# Reshaping a minibinder interface against a bacterial ATPase

The target was a bacterial ATPase, possibly just one domain of it: MNNTELSHLILSDHSRIEAAISTGAAWEVWFQVEFLMLLRAAHLGVAREVPYPPPNQALHLDVLARHNVESYAIEVKVESATNAGNKLLAETRKDIEKIAKYTEPVDARWVVSLAYSDVAKHSLRGFTVQNNGHAIYHESGAIGCMIVTV

The starting minibinder was: SRYTNEEILAMLRSKNPDKRREALEELQRRVEALVAGGSEAQREVALQGLAYALTFLIANRDALDVYPAVSSIIAQLSKEDQSRLADVYLELD

The two are predicted to dock like this:
């Protein structure tokens, strides 16, 4: 699986993601469950909250995914009431720094950032343009998805 | 609890909207009991029920009358219990 396929997998679910956002509820925790379900439905093995290797054992990786002989370390950040608008990119940058510390041998390190507000989507698009060798950005419906390869 | 987790799942699958509402009300009652200072046993009962509701939602991606209600119920949990719910769901096989 590559970053474009991951982006399309997530965005194929935009209607359910939009419905969750419309409740005003804590959809970021819901999306962590939804994402695992999407990965399992795509025949990936998944583990969550995987400890980082020493010396960073207190840190936990959101998702370790497996497909055939490949493995992917994934950090996920979703826009929420507490990280709305421009804050989403700031939190995503922290995840980029964090995942660089996951030094176990994997075939990819991805930071996934999901936005629904125009401000957040604009900031992710701007980051993608400035980082076009490492970042991709796609939209479906109201949902913007940036994936950064670290 | 009035219903087993398997009964909740069957009620959510029902074509009768009153049955689906009753299942959602049971899930709501479990979470209210937990939030009111419930025991570890009440936490387990609430989270297992929600995990069964999540299995229904993966099989029924268009269940827009159920999906927002379940999401609203989950939002009433502490962040710790919401994260624990993800673990409980992942362990269901």
């Amino acid at each position: 699986m590559n970053n474009t396929e991951l982006s399309h997998l997530i965005l194929s679910d935009h209607s359910r993601i939009e419905a969750a956002i419309s409740t005003g509820a804590a959809w970021e925790v819901w999306f962590q469950v939804e994402f695992l379900m999407l990965l399992r439905a795509a025949h990936l093995g998944v583990a969550r909250e995987v400890p980082y290797p020493p010396p960073n054992q207190a840190l936990h990786l959101d998702v370790l995914a497996r497909h055939n002989v490949e493995s992917y370390a994934i950090e996920v950040k979703v826009e929420s009431a507490t990280n709305a608008g421009n804050k989403l990119l700031a939190e995503t940058r922290k995840d980029i720094e964090k995942i660089a510390k996951y030094t176990e041998p994997v075939d990819a390190r991805w930071v996934v950032s999901l936005a629904y507000s125009d401000v957040a989507k604009h900031s992710l698009r701007g980051f993608t343009v400035q980082n076009n060798g490492h970042a991709i950005y796609h939209e479906s419906g109201a949902i913007g998805c940036m994936i950064v390869t670290v | 609890s009035r219903y087993t987790n398997e009964e909740i799942l069957a009620m959510l699958r029902s074509k009768n909207p009153d049955k689906r509402r009753e299942a959602l009300e049971e899930l709501q009652r479990r979470v209210e009991a937990l939030v009111a200072g419930g025991s570890e046993a009440q936490r387990e009962v609430a989270l297992q029920g929600l995990a069964y509701a999540l299995t229904f939602l993966i099989a029924n991606r268009d269940a827009l009358d159920v999906y927002p209600a379940v999401s609203s119920i989950i939002a009433q949990l502490s962040k710790e219990d919401q994260s624990r719910l993800a673990d409980v769901y992942l362990e269901l096989d």

All structures and outcomes here were computed rather than measured, with the effect of each change inferred from the predicted interface.

## The Arg61 loop and Tyr67

The first design carried R61Q/Y67W. The binder's loop residue Arg61 had formed a salt bridge with target Asp13, while Tyr67 on helix 4 lay against target Arg16, Ala19, Ala20 and Trp30 and hydrogen-bonded to that tryptophan. With both changes made, predicted binding went down. No reliable binding mode emerged, and either the lost charge or the larger ring could have been responsible.

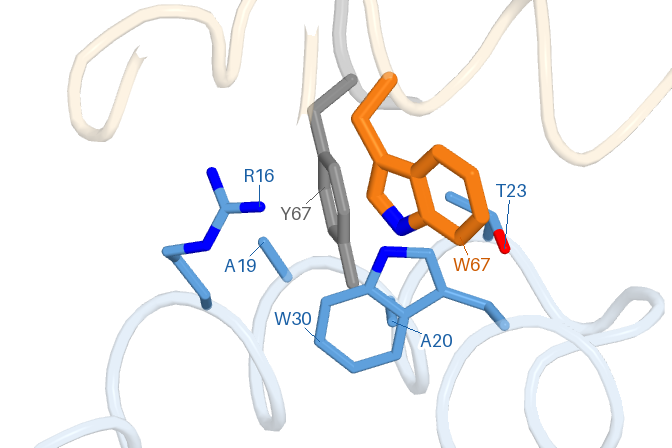
Y67W beside target Arg16, Ala19, Ala20 and Trp30, with the old side chain gray, the new one orange and target residues blue. Each close-up shows one of several predicted models, with close polar atoms joined by dashes; only those that persist from model to model count as bonds in the text.

R61M replaced only the arginine that paired with target Asp13. When it was applied, the modelled interaction weakened. The binder's placement became uncertain. Methionine is long and flexible but neutral, so the charged, hydrogen-bonding tip of arginine was probably what mattered.

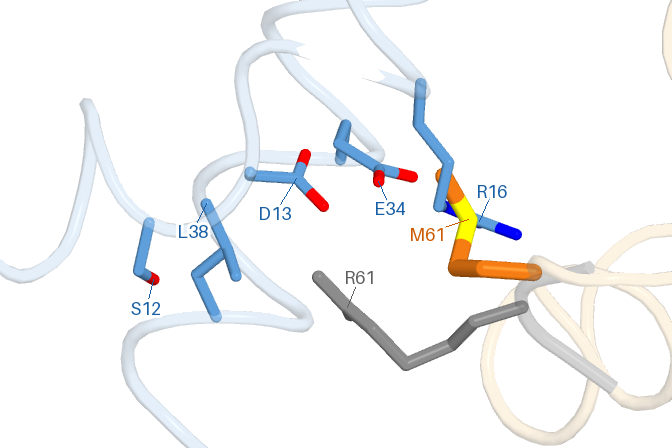
R61M laid onto the earlier design's pose, near target Ser12, Asp13 and Arg16.

Y67L removed the ring that rested on target Arg16, Ala19, Ala20 and Trp30, along with its hydroxyl. This binder was predicted to stick about as well as the working design, still the starting sequence, and the change was not kept. Leucine covered the same residues without the hydrogen bond to target Trp30, suggesting that nonpolar packing was the main job here.

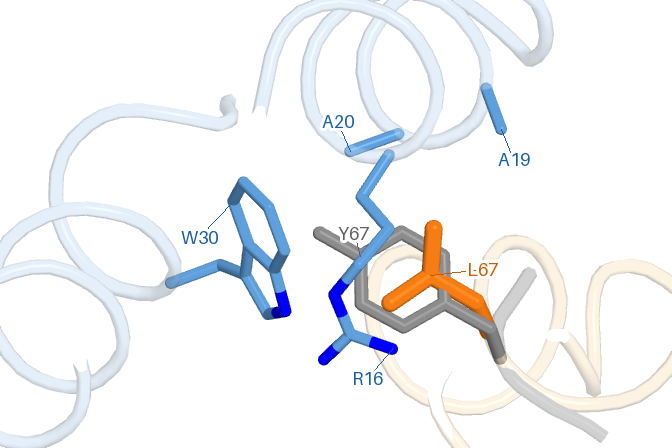
Y67L among target Arg16, Ala19, Ala20 and Trp30.

I58E/Y67R put charges at that same tyrosine site and at Ile58 on helix 3, which had leaned on target Met37. Computed binding fell, and the complex had no dependable arrangement. Burying a charge against nonpolar groups is costly, which could have applied at either position.

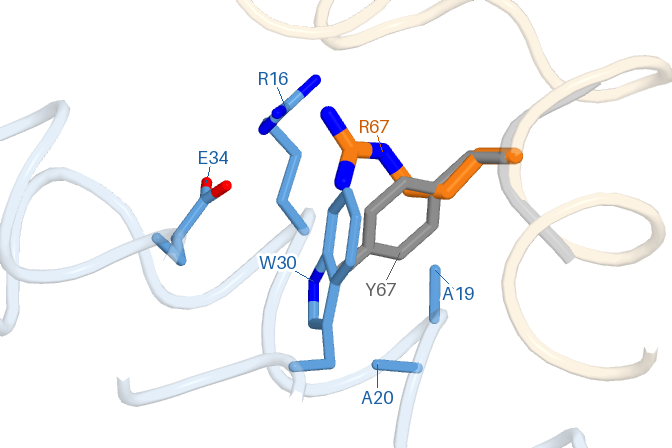
Y67R overlaid on the earlier design's pose, with target Arg16, Trp30 and Glu34.

## Helix 5 and the contacts across the interface

S83W/A86Q changed helix 5, where Ser83 had made a backbone hydrogen bond with target Arg48 and Ala86 sat against that arginine. With the pair applied, the association was predicted to weaken. The binder could not be placed with confidence, perhaps because larger side chains crowded a close approach.

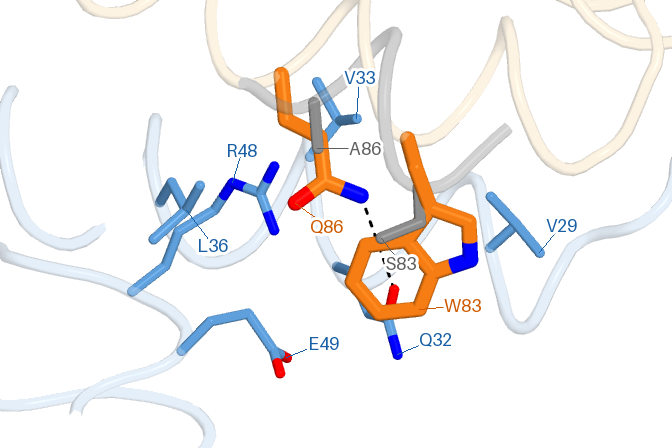
S83W and A86Q near target Gln32, Val33, Leu36 and Arg48.

Y67H put a smaller, more polar ring in place of the tyrosine beside target Trp30. The resulting binder was expected to hold less well than the working design, and no convincing pose was found. Since leucine had been tolerated, this patch seemed to need hydrophobic surface more than aromaticity.

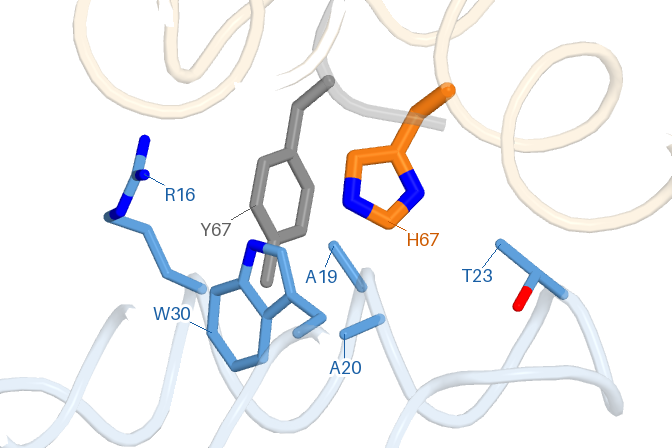
Y67H next to target Arg16, Ala19, Ala20 and Trp30.

D87S/L90A shortened Asp87, the salt-bridge partner of target Arg48, and Leu90, which lay along target Arg40 and Arg48. Making these changes lowered predicted binding and left the docking uncertain. A charge and a nonpolar surface were removed together, so their costs could not be separated.

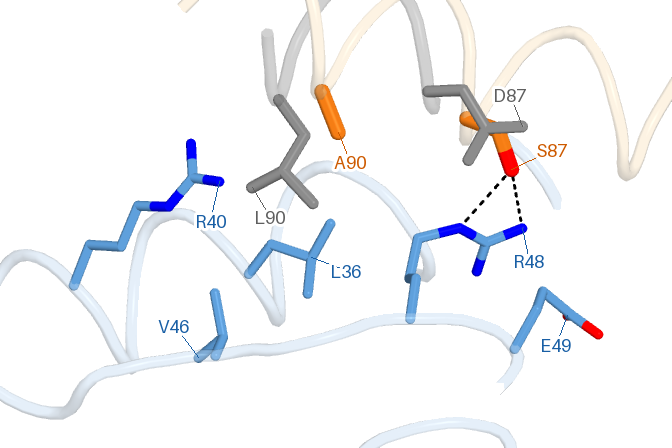
D87S and L90A with target Leu36, Arg40, Val46 and Arg48.

Y67E/D87E placed an acid at the site facing target Ala19, Ala20 and Trp30, and lengthened the acid paired with target Arg48. Once both were in, modelled contact weakened, with no trustworthy geometry to inspect. Glutamate plausibly suited the nonpolar patch poorly, though the extra reach at position 87 may also have hurt.

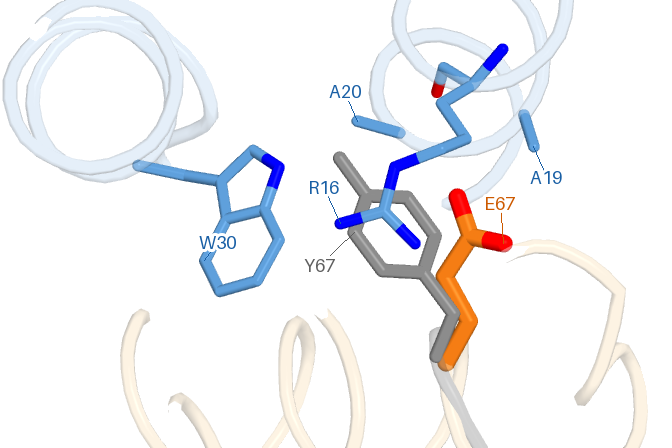
Y67E superimposed on the earlier design's pose, beside target Arg16, Ala19, Ala20 and Trp30.

Q82Y/D87Y substituted tyrosines for Gln82, which touched target Val29, and Asp87, which paired with target Arg48. This binder was predicted to stick far worse than the working design. Its position was unresolved, so added bulk and the missing charge both remained possible causes.

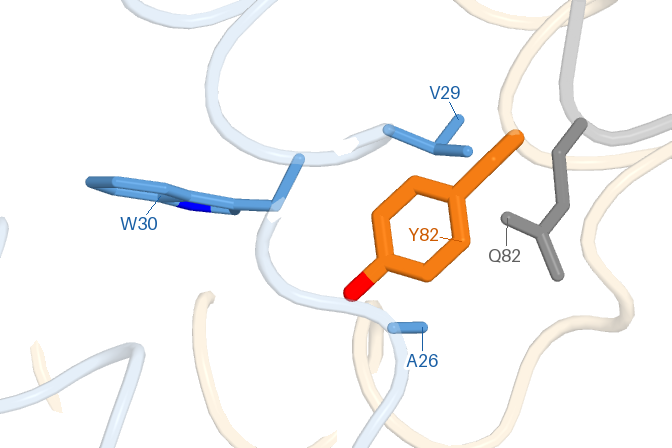
Q82Y near target Ala26, Val29 and Trp30.

R61W/D87E altered the binder's salt-bridge partners for target Asp13 and Arg48. Computed binding dropped sharply, again without a well-defined complex. That fitted the other replacements of Arg61, although D87E was never tested alone and could have shared the blame.

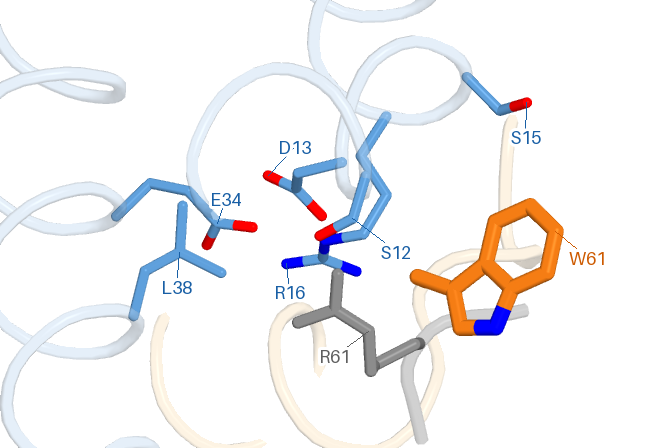
R61W with target Ser12, Asp13, Arg16 and Glu34.

## Along helices 4 and 5

P68L/Q82V replaced Pro68 on helix 4, which only grazed target Thr23, and the glutamine resting on target Val29. When these were applied, the predicted interaction strengthened greatly, and this became the working design. Leu68 reached target Ala19, and Val82 kept the contact with target Val29. Elsewhere, binder Ser71 settled against target Trp30, and binder Tyr89 gained a backbone hydrogen bond with target Arg40. Valine may have matched its nonpolar neighbor better, and removing proline may have let helix 4 adjust, but neither change was isolated.

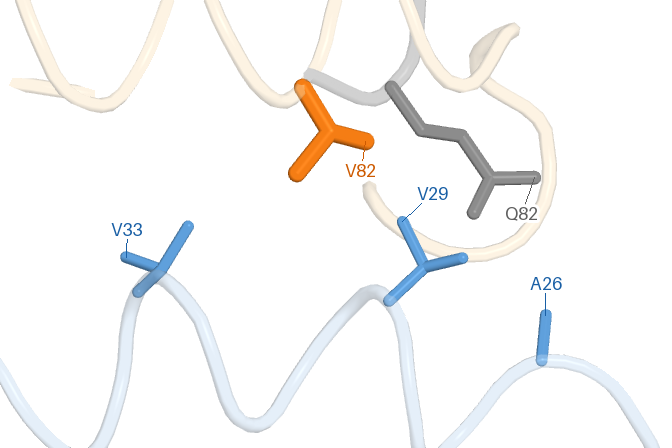
Q82V beside target Ala26, Val29 and Val33.

K79V/D93Y changed Lys79 on helix 5, which lay against target Val29, and the terminal Asp93, which formed a salt bridge with target Arg40. The binder bearing them was expected to hold less well than the working design. Val79 made no consistent target contact. Tyr93 rested on target Arg40, while binder Tyr89 lost its packing and backbone hydrogen bond there. Valine may have been too short, or the new ring may have displaced Tyr89.

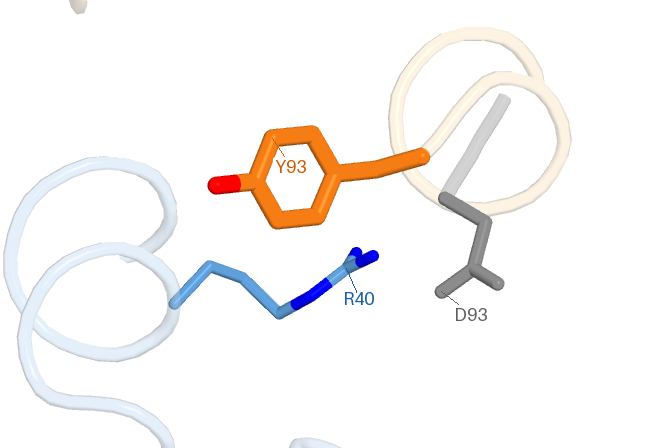
D93Y next to target Arg40.

L68A/S71V trimmed the leucine touching target Ala19 and replaced the helix 4 serine touching target Trp30. With these changes, predicted binding went up, and both were carried forward. Ala68 only brushed target Thr23, but Val71 nestled against target Ala20, Thr23 and Trp30, and binder Leu64 met target Ser15 and Arg16. Binder Leu54 left target Val33, and Tyr67 lost a hydrogen bond to the backbone of target Arg16. Fuller nonpolar packing around the tryptophan was a plausible reason, though the smaller residue at 68 may also have helped seat the helix.

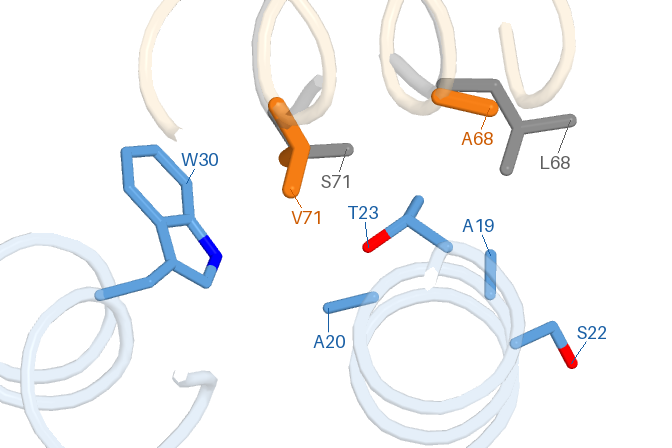
L68A and S71V among target Ala19, Ala20, Thr23 and Trp30.

## Around target Met37, Arg40 and Arg48

D93A removed the acidic side chain paired with target Arg40. On applying it, modelled binding strengthened, and the change joined the working design. Ala93 hardly reached the arginine, while distant binder Arg61 gained packing against target Arg16. The terminal salt bridge was apparently dispensable, but the contacts did not clearly explain the gain.

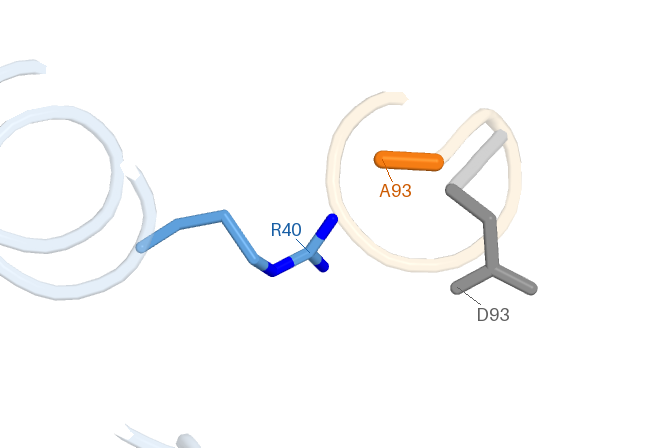
D93A beside target Arg40.

I58R/D87N replaced the isoleucine that now covered target Met37 and Ala41 and neutralized the aspartate facing target Arg48. This binder was predicted to stick worse than the working design. Arg58 retained only target Met37, and Asn87 made a hydrogen bond in place of the salt bridge. Binder Ala86 and Tyr89 picked up target Val33 and Ala93 met target Met37, whereas binder Leu54 lost target Met37 and Ala75 lost target Ala25. The shifted packing presumably failed to offset a charge on a nonpolar patch, a weaker link to the arginine, or both.

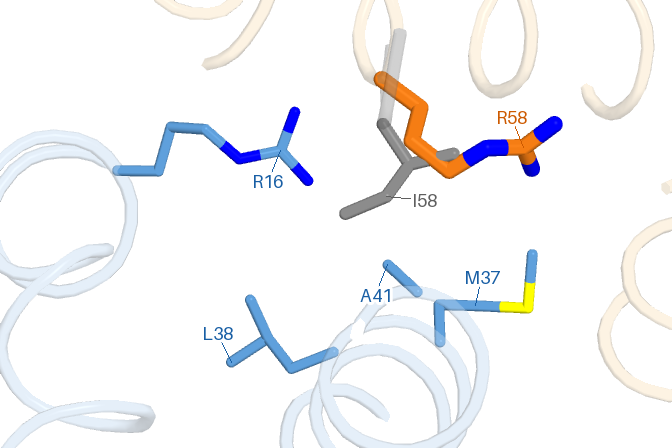
I58R near target Arg16, Met37, Leu38 and Ala41.

S83T/A86K enlarged the serine that hydrogen-bonded to target Arg48 and the alanine tucked against it. With both made, computed binding fell steeply. Thr83 scarcely touched the arginine, while Lys86 stretched across target Gln32, Val33, Leu36 and Arg48 and hydrogen-bonded to the glutamine. Binder Leu54 regained target Val33 and Tyr67 regained its bond to the backbone of target Arg16, but Arg61 stopped packing against target Arg16 and Leu90 left target Leu36. New contacts were no guarantee of improvement: the lost serine hydrogen bond, crowding, or a positive charge beside target Arg48 may have outweighed them.

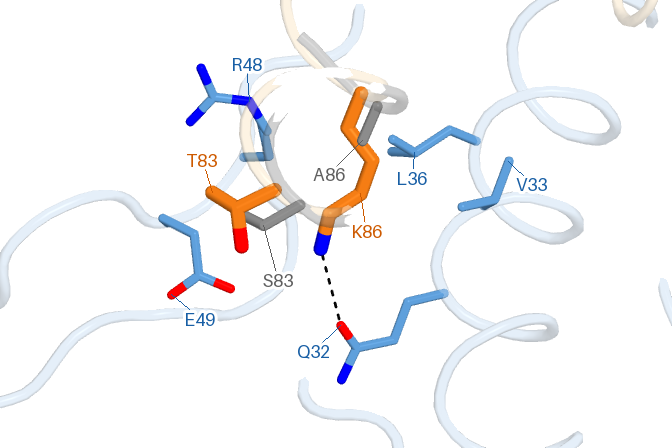
S83T and A86K with target Gln32, Val33, Leu36 and Arg48.

## The whole interface

The best design carried P68A/S71V/Q82V/D93A relative to the start and was predicted to bind far better than it. Its sequence was: SRYTNEEILAMLRSKNPDKRREALEELQRRVEALVAGGSEAQREVALQGLAYALTFLIANRDALDVYAAVVSIIAQLSKEDVSRLADVYLELA

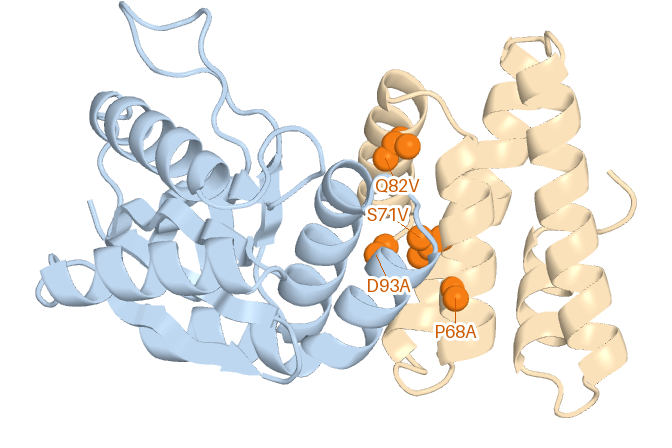
The final complex, with the target pale blue, the binder pale orange and side chains that differ from the start as orange spheres.

The predictions favored a nonpolar center. Binder Tyr67, Val71 and Ile74 gathered around target Trp30, with leucine an acceptable alternative at 67 in the starting design. Val82 met target Val29, binder Leu54, Ile58 and Tyr89 covered target Met37, and Leu90 lay against target Leu36, Arg40 and Arg48.

On the flanks, they favored keeping Arg61 opposite target Asp13 and Asp87 opposite target Arg48, with small Ser83 and Ala86 nearby. Alanine sufficed at 68 and beat aspartate at 93. The clearest things to avoid were losing the arginine at 61 and putting a more polar residue such as histidine at 67. Charges at 58, larger residues at 83 and 86, and replacements for Asp87 also looked unfavorable, although that evidence came only from combined changes.